# Substitutions in a minibinder against a DUF1474 family protein

The target was a DUF1474 family protein from the Terrabacteria group.

Target sequence: MITKLNDSDFTLNCLRDDVLFELEVIKGKIDDVLTMHVWFGDEMFNQRKLENKEELMRYAYGYNESRIQHEHTTDLLTVYLDQLSDIIKELDEGIKKIDRAHDEIGNGQHNDEQ

Starting minibinder: SRKELFEKLLEKAKKFLSKDDYEKLEEAVKTSSKSRDVLKAFLELMKKNGVSYGSALVIAMEAMLEVA

In silico complex, binder last:
Amino acid sequence: MITKLNDSDFTLNCLRDDVLFELEVIKGKIDDVLTMHVWFGDEMFNQRKLENKEELMRYAYGYNESRIQHEHTTDLLTVYLDQLSDIIKELDEGIKKIDRAHDEIGNGQHNDEQ
Amino acid sequence: SRKELFEKLLEKAKKFLSKDDYEKLEEAVKTSSKSRDVLKAFLELMKKNGVSYGSALVIAMEAMLEVA
């Protein structure tokens, strides 16, 4: 009984320390991608209209870079959201362990009650 | 990790930056507490060395993908 309480406290402490840290790290990575996407937008979409042939050609010349920028942003968000899904699953599994341990304490192991 | 990203940024910058500007990027890596500050220093130094802002952004995101 005391061992199950100690295991639950240990699991909760590990959950808070590990999961919170991982969430902070992945949030920082997503923040960086968003920041770079904002910087990309500021560079590429700094005009309301393309008003002449020279402006049109400048943006056409940059098409491949813009396509790659979009592709990299999509790829990074995909990878980071998959990592976030894993962190959420770790949190859910940790909570389920805590819930099971509390249920077992409530039911007792040696007596009808505990 | 942040260290892996910063090492990759230094690696990719080496062929574009002058010795002096590379040392500035190394200093930013050492002194910055946020990846955003290092990323901004990378983009500014690359632009100073003749790499378009768009190309520098692509290279920075490649570094992020390689350590992702």

All structures and outcomes described here were computed, and none was measured experimentally.

## Y53F + M61Q

The first candidate changed two residues in the binder's fourth helix. Tyr53 had rested against the target's Trp39 and Glu43, and Met61 against its Met36, His72, Thr73 and Leu76. The model predicted that recognition would improve, and this candidate became the parent sequence.

Phe53 kept the tyrosine's partners. Gln61 left Met36 but stayed against His72 and Leu76, and hydrogen-bonded to Thr73 and the backbone of Gln69. An amide plausibly suited these polar groups better than methionine, although neither substitution was tested alone.

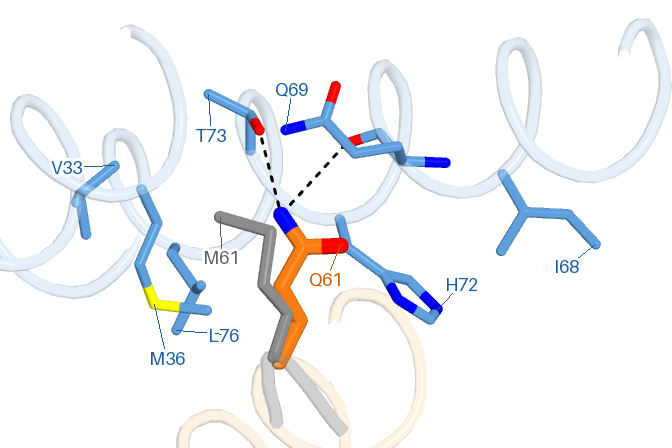
M61Q (old side chain gray, new orange) with target residues in blue, including Gln69, His72 and Thr73. Only one of the repeated predictions is pictured each time, with dashes for its possible hydrogen bonds; only those that persist from model to model count as bonds in the text.

## F53W + Q61N

Binder Phe53, beside the target's Trp39 and Glu43, was enlarged, and Gln61, bonded to its Gln69 and Thr73, was shortened. The model suggested that the pair greatly hindered recognition.

Trp53 shifted to the target's Phe40, Glu43 and Met44. Asn61 still bonded to Gln69 but lost Thr73. The shorter amide may have been unable to span both, though the bulkier ring could also have contributed.

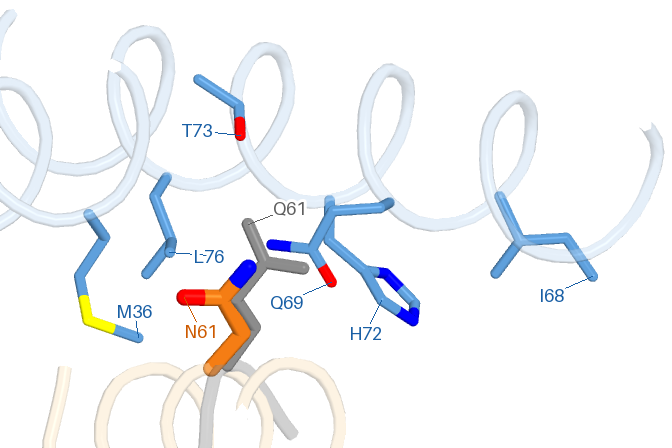
Q61N with the target's Met36, Gln69, His72 and Thr73.

## E62R

This substitution reversed the charge of binder Glu62, which lay against the target's His72. Binding was expected to hold, and the parent sequence was retained. Arg62 touched the same histidine, suggesting that the contact depended little on charge.

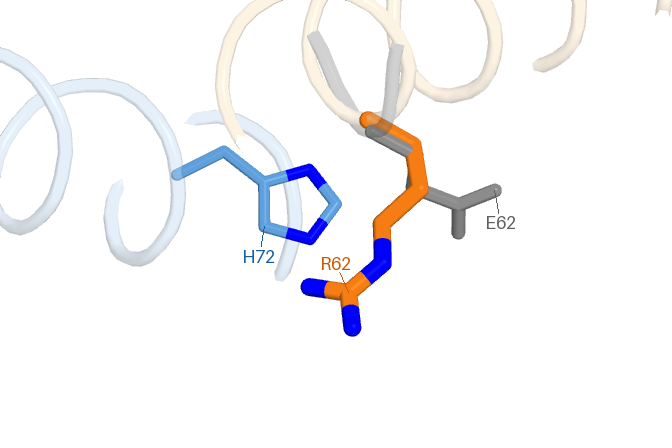
E62R beside the target's His72.

## R36Y + K40L

In the binder's third helix, Arg36 had hydrogen-bonded to the target's Thr35, and both it and Lys40 had leaned on Trp39. With both replaced, the predicted grip was far looser than that of the parent sequence.

The model could not place this candidate reliably. Losing two positive charges near an acidic target surface may have mattered, but their effects could not be separated.

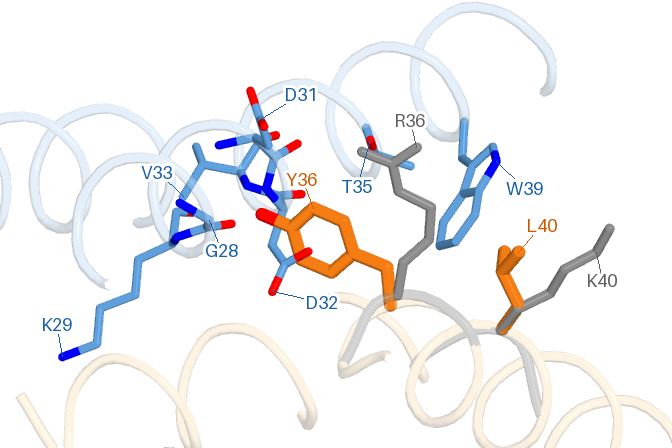
R36Y + K40L laid onto the earlier design's pose, with the target's Asp31, Asp32, Thr35 and Trp39.

## Q61L

Leucine replaced binder Gln61, removing the amide that bonded to the target's Thr73 and Gln69 backbone. Predicted binding was greatly reduced.

Leu61 still fitted among the target's Met36, Gln69, His72 and Leu76, but its side chain could form no hydrogen bonds. This single substitution implied that hydrophobic contact alone was a poor replacement for the polar interactions.

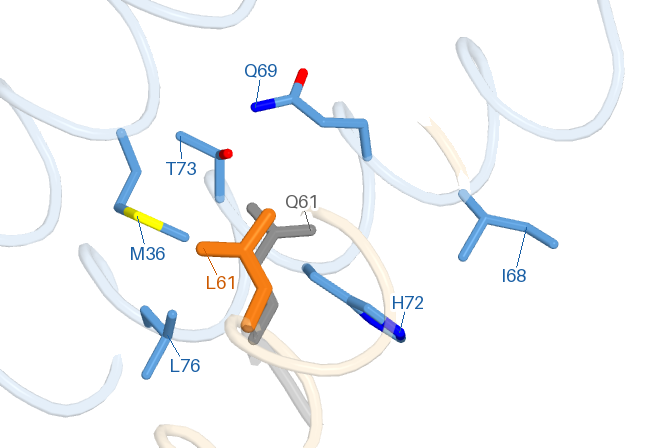
Q61L with the target's Met36, Gln69, His72, Thr73 and Leu76.

## Q61D

The same glutamine, which reached the target's Gln69, His72, Thr73 and Leu76, was changed to aspartate. The computed result was much weaker binding.

No dependable binding mode emerged. Aspartate is shorter, charged and unable to donate a side-chain hydrogen bond to a backbone carbonyl, so polarity alone was probably insufficient.

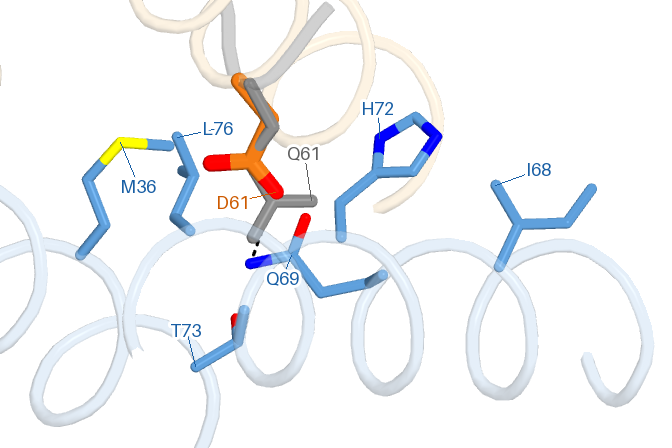
Q61D with the target's Gln69, His72, Thr73 and Leu76.

## L57F

Leu57, in the binder's fourth helix, touched the target's Met36, Phe40 and Gln69 and was replaced with phenylalanine. Recognition was predicted to improve, and the candidate became the new parent sequence.

Phe57 kept the same partners, and its larger ring probably filled this mostly hydrophobic site more completely. Nearby, binder Phe53 exchanged the target's Trp39 for Phe40 and Met44, while binder Ser52 gained a hydrogen bond to the target's Glu65.

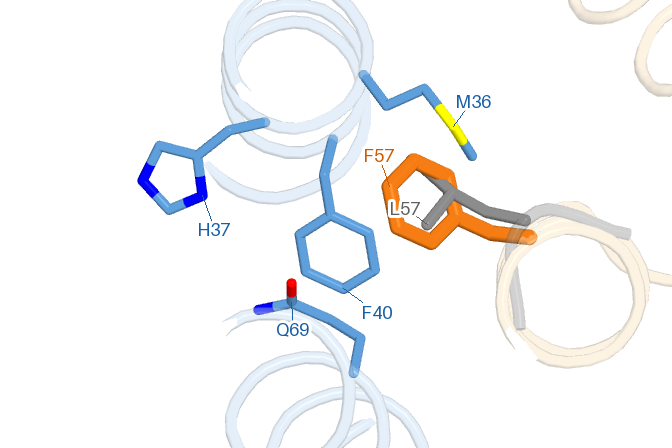
L57F with the target's Met36, His37, Phe40 and Gln69.

## S35P

Proline replaced Ser35 of the binder's third helix, which only grazed the target's Asp32. The model suggested no real effect on recognition, and the substitution was not kept.

Pro35 was equally peripheral. Binder Arg36 gained a salt bridge to Asp32 while binder Leu39 lost contact with it, changes that may have offset each other.

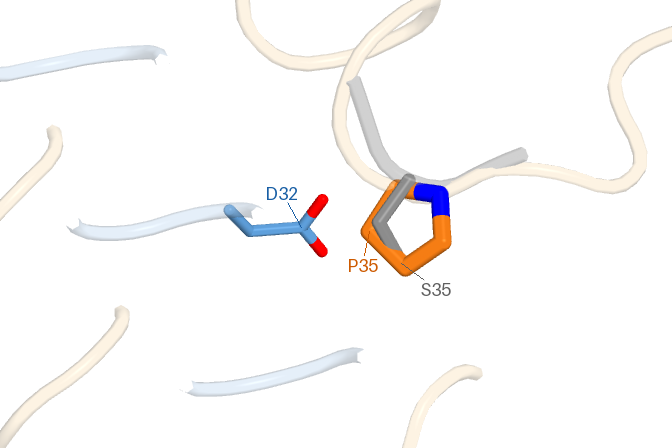
S35P beside the target's Asp32.

## G54P

Binder Gly54, in the fourth helix and scarcely in contact with the target's Glu65, was changed to proline. The model expected binding to stay level, so the parent sequence stood.

Pro54 settled against the target's Met44 and Glu65, but binder Ser52 and Ser55 lost their hydrogen bonds to that glutamate. The added contact apparently just compensated.

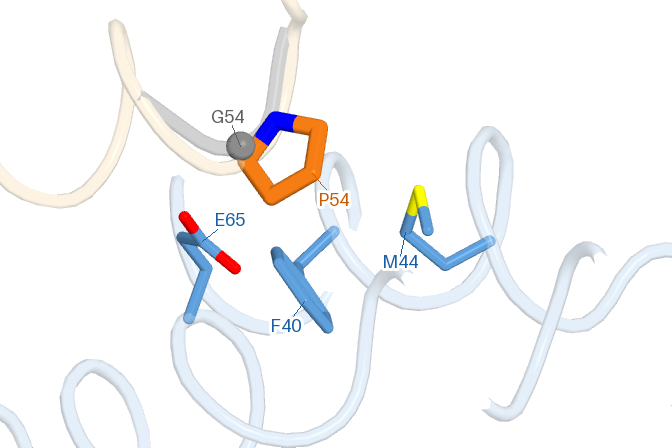
G54P with the target's Phe40, Met44 and Glu65.

## S35P + G54P

This candidate combined prolines at binder Ser35 and Gly54, which had brushed the target's Asp32 and Glu65, respectively. Its modelled grip was about as tight as that of the parent sequence, which was retained.

The gains and losses of each single substitution reappeared, suggesting that the two sites acted independently.

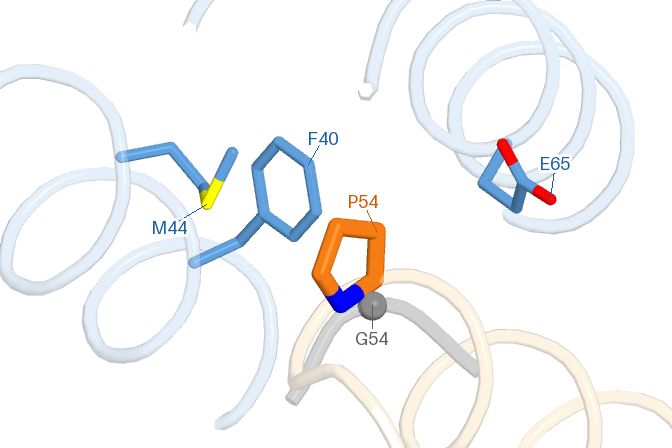
G54P, from the double proline candidate, with the target's Phe40, Met44 and Glu65.

## G54P + V67T

Proline at binder Gly54, near the target's Glu65, was paired with threonine at Val67, which had no persistent target contact. Predicted binding was maintained, and neither substitution was carried forward.

Thr67 likewise stayed off the interface. Pro54 again added contact at the expense of the serine hydrogen bonds, and a new contact between binder Val58 and the target's Glu65 brought no evident benefit.

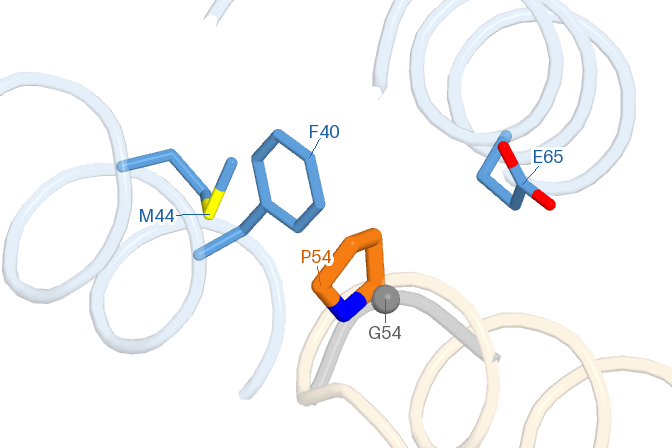
G54P, from the candidate also carrying V67T, with the target's Phe40, Met44 and Glu65.

## K40L + Q61K

Binder Lys40 had rested on the target's Trp39, and Gln61 in the current parent sequence bonded to its Gln69 backbone, His72 and Thr73. Replacing both produced much weaker computed binding.

The candidate's position on the target was uncertain. Lysine cannot both donate and accept hydrogen bonds as an amide does, which may have contributed, but K40L was never examined alone.

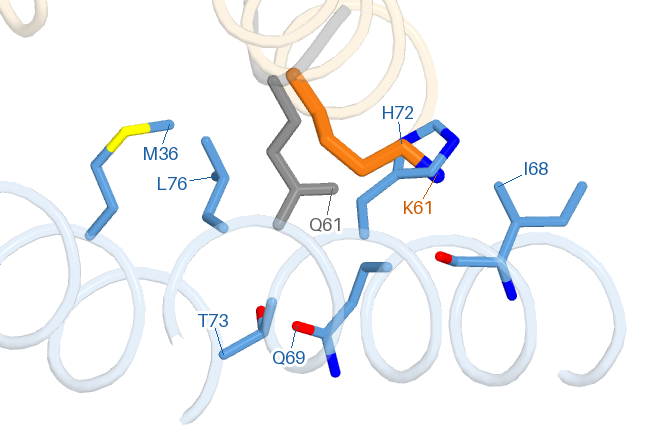
Q61K laid onto the earlier design's pose, with the target's Gln69, His72 and Thr73.

## M64D

Aspartate replaced Met64, which extended from the binder's fourth helix to the target's Met36 and Leu76. Recognition was predicted to deteriorate sharply.

Asp64 kept Leu76 and hydrogen-bonded to the target's Tyr80, but lost Met36. Binder Gln61 also lost its bond to His72. The new hydrogen bond probably could not repay the cost of placing a short, charged group on a hydrophobic patch.

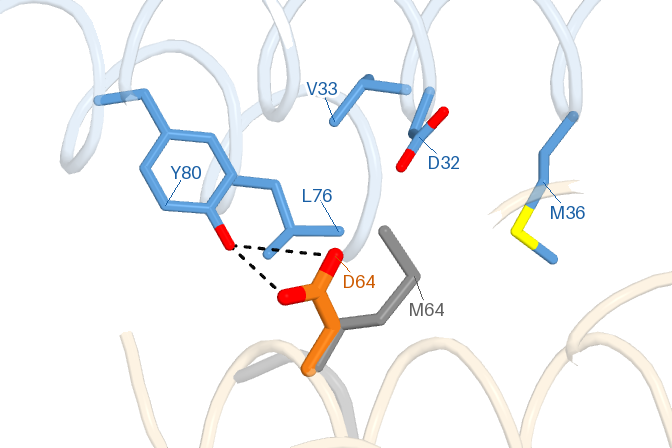
M64D with the target's Met36, Leu76 and Tyr80.

## K34R + Q61D

Binder Lys34, a loop residue without lasting target contact, became arginine, while Gln61, bonded to the target's Gln69, His72 and Thr73, became aspartate. The model suggested that recognition was severely hindered.

Arg34 remained away from the target. Asp61 bonded to Gln69 but no longer to His72 or Thr73, and binder Met64 lost the target's Met36. Since Q61D alone had also fared badly, it was the likelier cause.

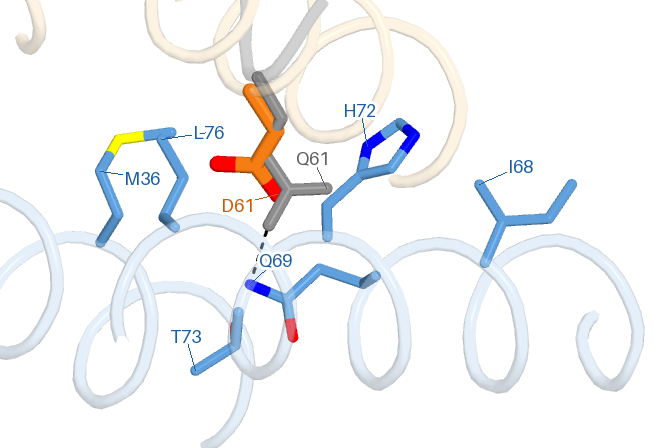
Q61D with the target's Met36, Gln69, His72 and Thr73.

## S52T

Threonine replaced Ser52, a binder loop residue hydrogen-bonded to the target's Glu65. Binding was expected to hold, and the parent sequence was kept. Thr52 preserved the bond, presumably because both residues offer a hydroxyl.

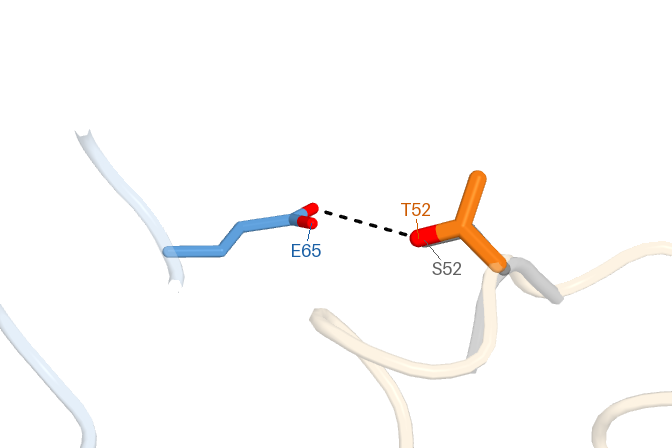
S52T beside the target's Glu65.

## F53I + M64N

Binder Phe53 had covered the target's Phe40, Glu43 and Met44, and Met64 its Met36 and Leu76. With isoleucine and asparagine in their places, the predicted grip was far looser.

No reliable complex was obtained. Both substitutions reduced the hydrophobic surface on offer, and a penalty from Asn64 would agree with M64D, but neither was isolated.

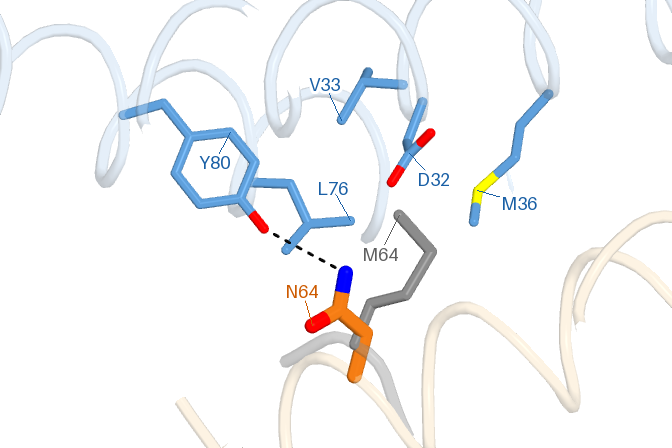
M64N with the target's Met36, Leu76 and Tyr80.

## The resulting design

The best design carried Y53F + L57F + M61Q. It was predicted to bind far better than the starting sequence, with a confidently modelled interface.

Final sequence: SRKELFEKLLEKAKKFLSKDDYEKLEEAVKTSSKSRDVLKAFLELMKKNGVSFGSAFVIAQEAMLEVA

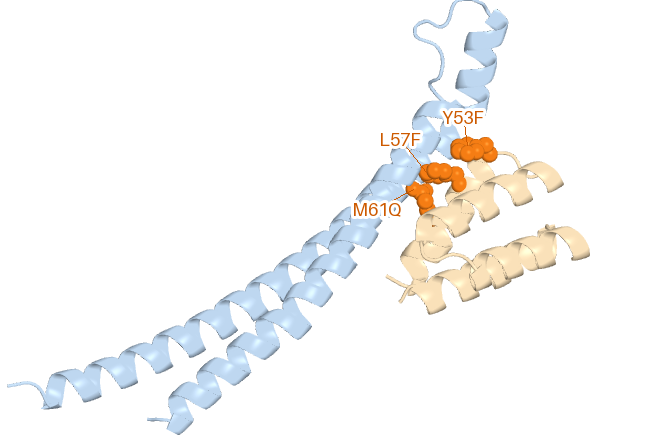
The final complex, with the target pale blue, the binder pale orange and side chains that differ from the start as orange spheres.

## What the predictions favored

The binder's fourth helix carried most of the interface. The predictions favored glutamine at position 61, apparently as a neutral amide long enough to reach the target's Gln69 backbone, His72 and Thr73. Around it they favored hydrophobic side chains: Phe57 against the target's Met36 and Phe40, Met64 against Met36 and Leu76, and, less certainly, Phe53 against Phe40 and Met44.

Binder Val58 and Leu65 extended this surface, and Leu39 and Leu43 supported it from the third helix, but none was varied. Hydroxyls at binder positions 52 and 55 engaged the target's Glu65, although proline at 54 could replace those bonds without predicted loss. Positions 35, 62 and 67 tolerated the substitutions tried.

The predictions disfavored leucine or aspartate at binder position 61 and aspartate at 64. Asparagine or lysine at 61, asparagine at 64, tryptophan or isoleucine at 53, and replacement of Arg36 or Lys40 also warranted caution, although each appeared only alongside another substitution.